# Reading a Nanobody Interface with a DUF2218 Protein

The target is a DUF2218 domain-containing protein from Stappiaceae, possibly a single domain of it, and the binder is a 124-residue nanobody. All structures and binding outcomes here come from computation, not measurement.

Target sequence: MLCETATVPTTSASKYLQQLCKHFAHKVSVQWDAEKGEVDFPYGDCRIDATDTGLTFSCKAEDASNLSQMKEVIEDHLKRFAWREDLKFSWTQMA

Starting nanobody: QVQLQESGGGLVQAGDSLRLSCAASGRTVSKYGMGWFRQAPGKEREFVAGILSDGSITHYADFVKGRFTISRDNVKNTVYLQMNSLKPEDTAVYYCAAASNRFLGTRARYYAYWGQGTQVTVSS

Backbone model:
Amino acid sequence: MLCETATVPTTSASKYLQQLCKHFAHKVSVQWDAEKGEVDFPYGDCRIDATDTGLTFSCKAEDASNLSQMKEVIEDHLKRFAWREDLKFSWTQMA
Amino acid sequence: QVQLQESGGGLVQAGDSLRLSCAASGRTVSKYGMGWFRQAPGKEREFVAGILSDGSITHYADFVKGRFTISRDNVKNTVYLQMNSLKPEDTAVYYCAAASNRFLGTRARYYAYWGQGTQVTVSS
């Protein structure tokens, strides 16, 4: 399993987390509250945490292609929901 | 353990309203997310509405949005589903369910405790 995490600074973290989870719940299995979300993509698992300072994404996938697809989907949707902000993703490969 | 018992179902005409209740016993459900699911004959059980443990967030399936309202009363250990503007396609057995955690989940697998169900039949 490959694992990457990202941080995204924002003061609207809980709002974006809920928008992402609500959107993805239409397509895949999701559970969430105001501070945490868990999304089961076909290509891997994503855990989302929201704090006062930002979002944290923890993504796990079997290979690099699946991980890249998951990251792209997350970035595309978040940037779309956060059209008022210039959000910055800082991805870090984990063990 | 948690036991859930639904009530308030019945036979109604299209356009009518019904209020379903889900009484919980054995343990308070105030720490759990709660949901309503339904199952029509020959179909899989499908999500209708969900509510967080503290009631602060609700979510509805696209087909019921605007017509149904989920609520909870943690003092009475009870969850409700107010169903307005009922349609024949709403005919199903309605199940109350409690999650294994505080989260709102949109799939049956997220729910650990289930009621026996209450029949809602909507005639045209």

Residues are numbered sequentially along each chain, not by an antibody scheme.

The starting design lays its CDR3 loop along a target strand. Binder Leu104 and Thr106 form backbone hydrogen bonds with target Trp32 and Val30, flanked by binder Phe103 and Tyr110. Binder Arg102 and Arg109 make salt bridges to target Asp33 and Asp40. CDR2 meets target Lys22 and the stretch from Trp32 to Ala34, while framework Asp62 hydrogen-bonds to target His26.

Every mutation is in the binder and is made on the running best, initially this starting design.

## Trial 1

Q: What does the pair His59→Asp/Gly105→Leu do?

A: Predicted binding is reduced, and the starting design stays. His59 in CDR2 rests against target Lys22 and Trp32, while Gly105 in CDR3 only grazes target Val30 and Gln31. The mutant cannot be placed reliably. Losing the histidine ring or crowding the strand with leucine could each be responsible.

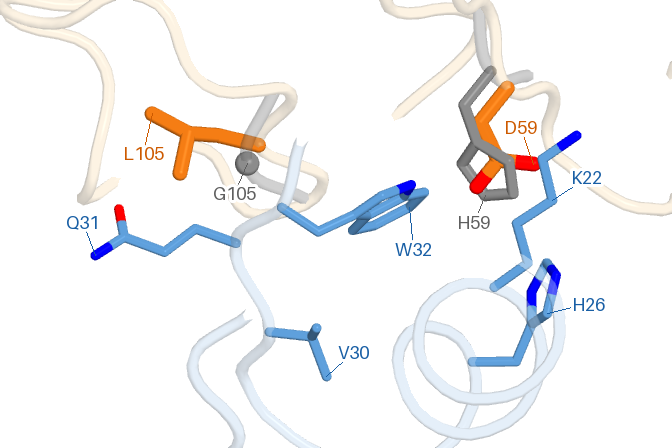
His59→Asp/Gly105→Leu near target Lys22, Val30, Gln31 and Trp32, with old side chains gray, new ones orange and target residues blue. Each close-up shows one of several predicted models, with close polar atoms joined by dashes; some don't hold up in repeat predictions, and the text doesn't count them.

## Trial 2

Q: How does Ile57→Val in CDR2 fare?

A: It scores below the running best in the prediction and is dropped. Ile57 touches target Ala34. Valine, one carbon shorter, may not reach as far, but the modelled complex is too uncertain to show this.

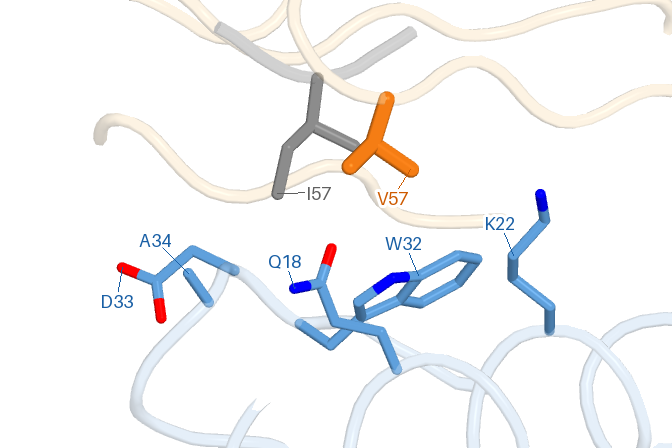
Ile57→Val with target Gln18, Lys22 and Ala34.

## Trial 3

Q: What follows from Arg107→Lys in CDR3?

A: Predicted binding is essentially unchanged, and the mutation is not kept. Both long, positive side chains lean on target Ser29, in a loop just before the strand, so the site apparently treats them alike. Binder Ile57 loses its contact with target Ala34 at no evident cost.

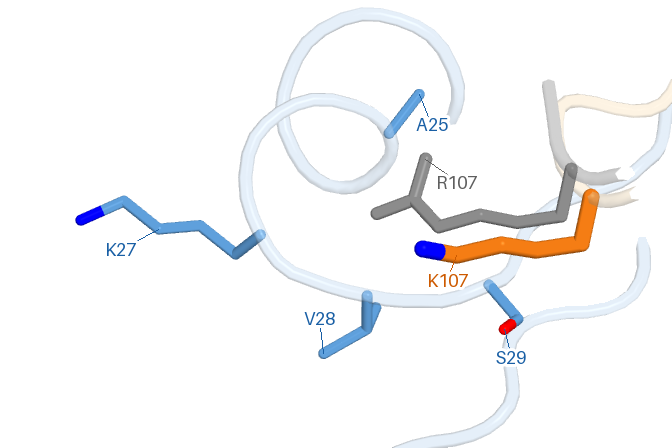
Arg107→Lys beside target Val28 and Ser29.

## Trial 4

Q: And Arg107→Asn?

A: Predicted binding is improved, and this becomes the running best. Asparagine keeps arginine's contact with target Ser29 and adds a hydrogen bond to it. A short, neutral amide probably suits this small polar partner better than a long, flexible chain.

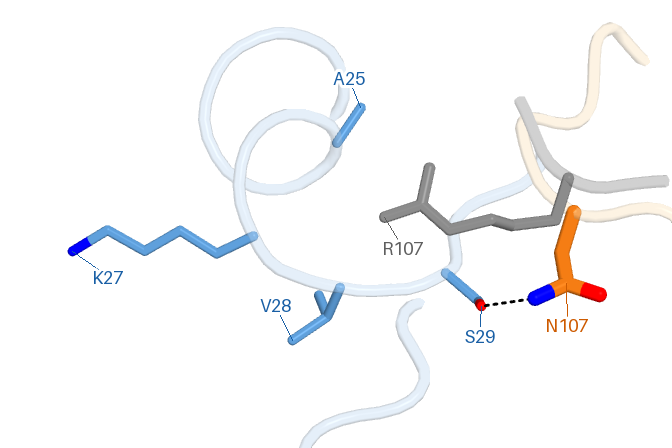
Arg107→Asn beside target Val28 and Ser29.

## Trial 5

Q: What happens with Ile57→Met/Tyr110→Ser?

A: This design is expected to be a much weaker binder, and neither mutation is kept. In the running best, Ile57 touches target Gln18 and Ala34. Tyr110 in CDR3 covers target Ser29, Val30 and Gln31 and hydrogen-bonds to the Ser29 backbone. The mutant has no dependable placement, and this trial alone cannot divide the blame.

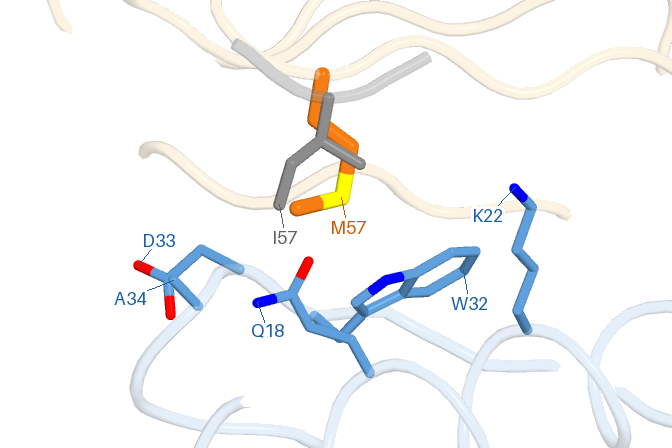
Ile57→Met with target Gln18, Lys22 and Ala34.

## Trial 6

Q: What is the effect of Leu104→Phe in CDR3?

A: Predicted binding is sharply reduced, so leucine stays. Leu104 pairs its backbone with target Trp32 and also nestles against that residue. With phenylalanine, the binder's position becomes uncertain. A larger, rigid ring may be unable to fit without disturbing the backbone pairing.

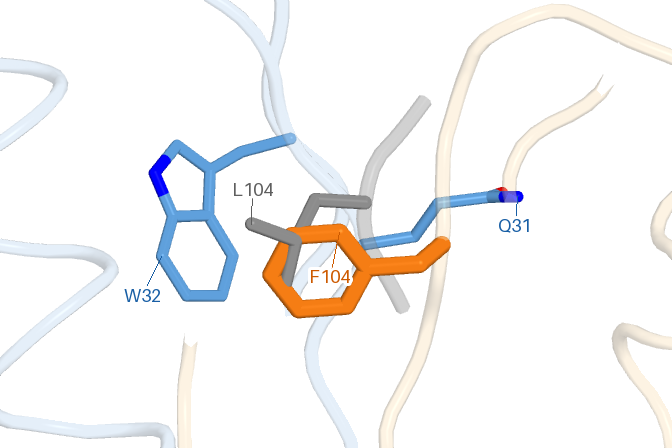
Leu104→Phe beside target Gln31 and Trp32.

## Trial 7

Q: How does Arg109→Lys in CDR3 compare?

A: It scores above the running best in the prediction and replaces it, joining Asn107. Arginine and lysine both form a salt bridge with target Asp40. Lysine's compact charged tip may fit more comfortably, but the contacts do not explain the gain.

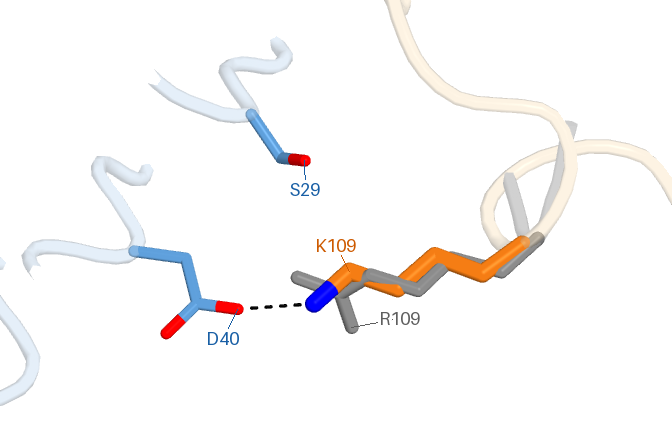
Arg109→Lys with target Ser29 and Asp40.

## Trial 8

Q: What does Tyr110→Ser do by itself?

A: Predicted binding is greatly reduced, and tyrosine is retained. Its ring spans target Ser29 to Gln31, with a hydrogen bond to the Ser29 backbone. The serine variant cannot be positioned with confidence, probably because serine keeps a hydroxyl but lacks the reach and flat surface. This mutation could account for the loss in trial 5, leaving the effect of Met57 unknown.

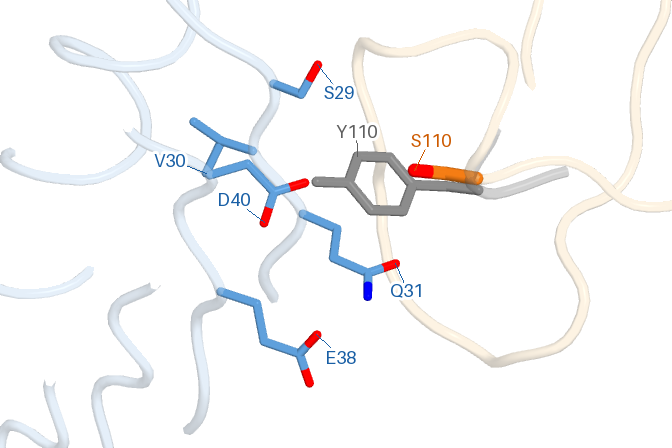
Tyr110→Ser over target Ser29, Val30 and Gln31.

## Trial 9

Q: What comes of Asn107→Glu?

A: The variant is expected to be a weaker binder and is set aside. Like asparagine, glutamate touches and hydrogen-bonds to target Ser29. However, binder Tyr110 loses its bond to the Ser29 backbone, while the backbone of binder Thr58 gains one to target Lys22. The extra length or charge may unsettle the neighbouring contacts, so a hydrogen bond at 107 does not seem sufficient.

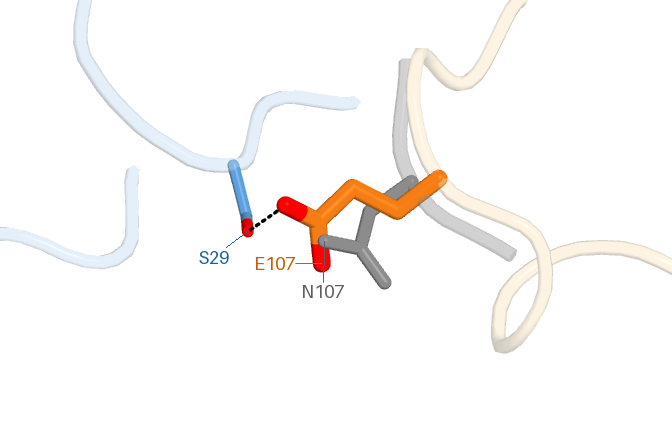
Asn107→Glu beside target Ser29.

## Trial 10

Q: How does Ile57→Val fare with Asn107 and Lys109 in place?

A: Predicted binding is again reduced, so isoleucine stays. Valine gives up the contact with target Ala34 and only brushes Gln18 and Lys22 on the target helix. Binder Arg102 gains contact with target Asp33, without offsetting the loss. Valine seems to give up one interaction and supply no useful substitute.

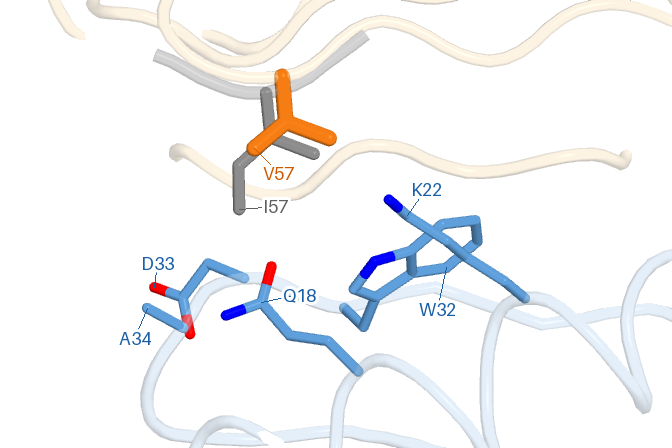
Ile57→Val with target Gln18, Lys22 and Ala34.

## Trial 11

Q: What does Thr106→Trp in CDR3 bring?

A: It scores far below the running best in the prediction and is discarded. Thr106 hydrogen-bonds to the backbone of target Val30 through both its own backbone and its side chain, and lies against target Trp32. No trustworthy arrangement emerges with tryptophan, which lacks the hydroxyl and is probably too bulky here.

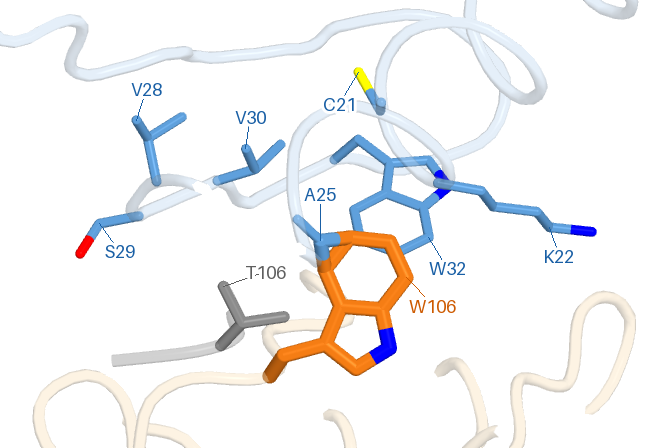
Thr106→Trp among target Ala25, Val30 and Trp32.

## Trial 12

Q: What is the result of Tyr32→Leu/Phe103→Met?

A: The design is expected to be a stronger binder, and both mutations are carried forward. Binder position 32, in CDR1, has no consistent target contact before or after. In CDR3, Met103 touches the same target residues as phenylalanine: Gln31, Trp32, Asp33 and Lys36. Binder Arg102 gains a salt bridge to target Glu35. Flexible methionine may let the loop settle differently, but neither mutation can be credited alone.

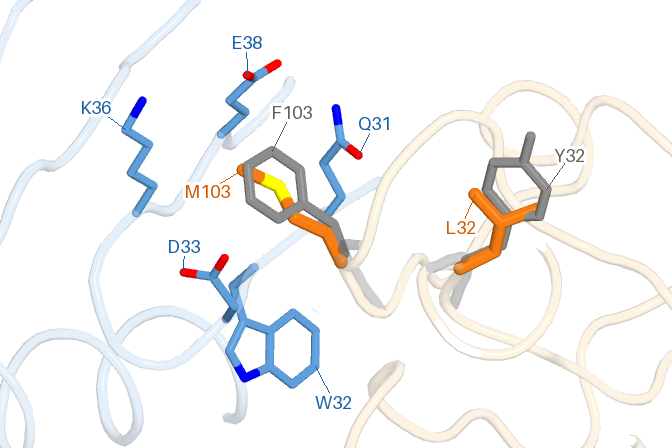
Tyr32→Leu/Phe103→Met, shown with target Gln31, Trp32, Asp33 and Lys36.

## Trial 13

Q: How does Leu52→Ala in CDR2 turn out?

A: Predicted binding is improved, giving a new running best. Alanine still touches target Asp33, as leucine does, and binder Ile57 now reaches that residue too. Trimming a bulky hydrophobic group beside a charged residue may let CDR2 sit closer to this target loop.

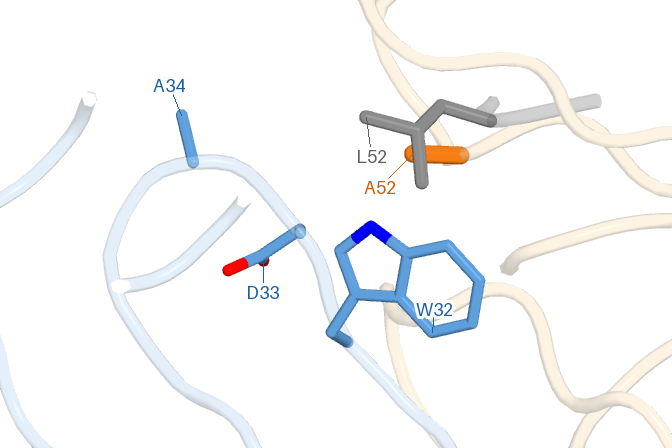
Leu52→Ala beside target Asp33 and Ala34.

## Trial 14

Q: What about Thr106→Tyr?

A: A much weaker binder is expected, so threonine remains. Tyrosine preserves the backbone pairing with target Val30 and touches Ala25 on the target helix, but loses the side-chain hydrogen bond to Val30 and the contact with target Trp32. Together with trial 11, this suggests that the site needs a small side chain with its hydroxyl near the backbone.

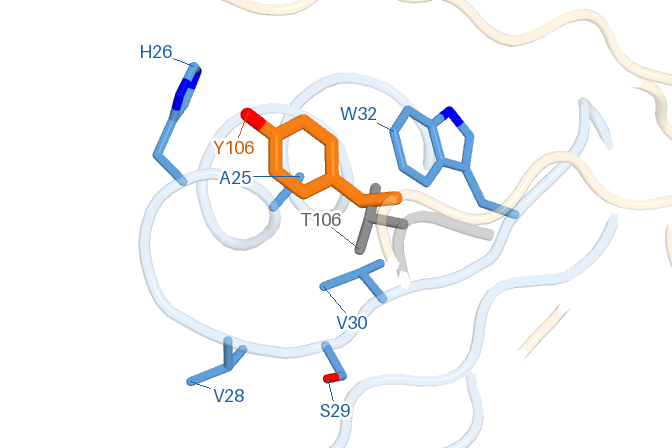
Thr106→Tyr among target Ala25, Val30 and Trp32.

## Trial 15

Q: What does Ile57→Ser do?

A: Predicted binding is about the same, and isoleucine is kept. Serine trades the contacts with target Asp33 and Ala34 for a hydrogen bond to target Gln18, and the backbone of binder Thr58 bonds to target Lys22. These polar links plausibly compensate in a way valine's side chain cannot, so smaller size alone does not explain the valine results.

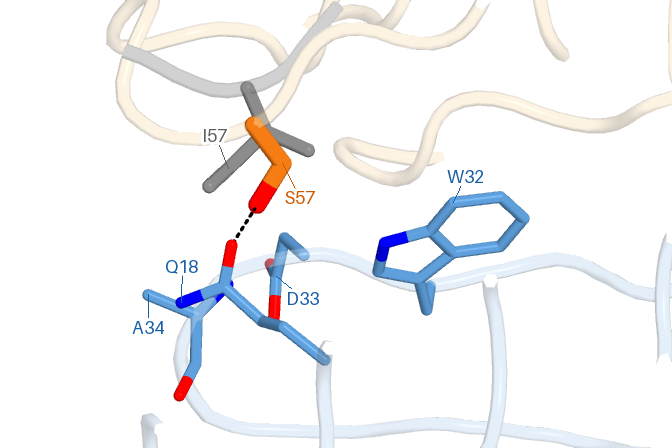
Ile57→Ser with target Gln18, Asp33 and Ala34.

## Trial 16

Q: What is the effect of Asn107→Lys?

A: Predicted binding is reduced, and asparagine stays. Lysine still lies against target Ser29 but lacks the hydrogen bond. This agrees with trials 3 and 4, where lysine matches arginine and asparagine surpasses it.

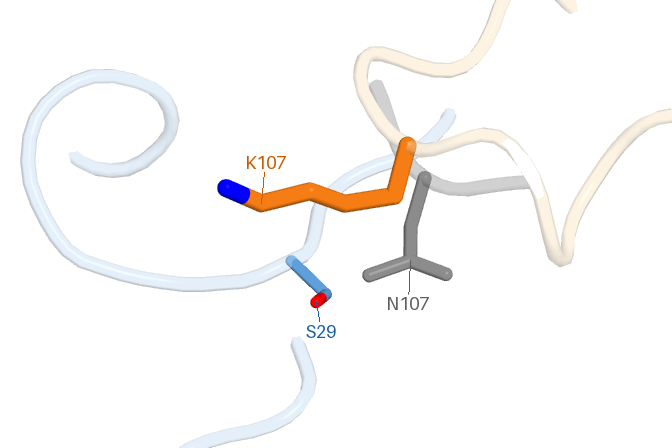
Asn107→Lys beside target Ser29.

## The Final Design

The overall best is the design from trial 13, carrying Tyr32→Leu/Leu52→Ala/Phe103→Met/Arg107→Asn/Arg109→Lys. It is expected to be a much stronger binder than the starting design, and its interface is modelled with confidence.

Final sequence: QVQLQESGGGLVQAGDSLRLSCAASGRTVSKLGMGWFRQAPGKEREFVAGIASDGSITHYADFVKGRFTISRDNVKNTVYLQMNSLKPEDTAVYYCAAASNRMLGTNAKYYAYWGQGTQVTVSS

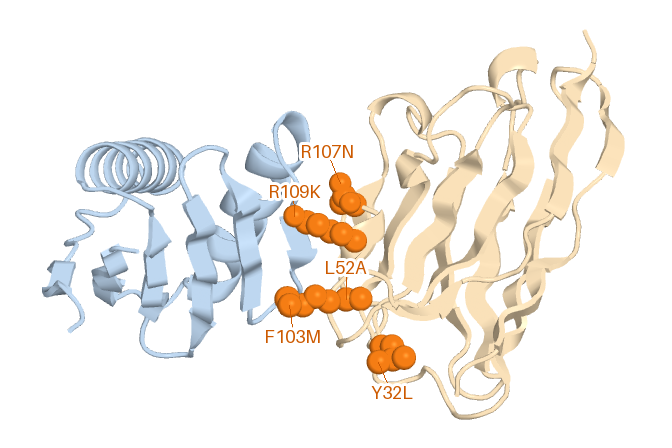
The whole final complex, with the target pale blue, the binder pale orange and side chains that differ from the start as orange spheres.

## What This Target Wants

The predictions favor a CDR3 that pairs its backbone with target Val30 and Trp32. Binder Leu104, Thr106 and Tyr110 appear to carry this interface, supplying a moderate aliphatic group, a small hydroxyl-bearing side chain and a broad aromatic ring, respectively.

Around that core, they favor neutral asparagine at binder position 107 for target Ser29, and lysine at 109 for target Asp40. Binder Arg102, never varied, pairs with target Asp33 and Glu35, although it also sits near the like-charged target Lys36. Met103 is supported only together with binder Leu32. In CDR2, small alanine is preferred at 52, while 57 accepts either isoleucine against the target loop or serine bonding to the helix.

The predictions argue against aromatic bulk at binder positions 104 and 106, serine at 110, long charged side chains at 107, valine at 57, and the combination of Asp59 with Leu105.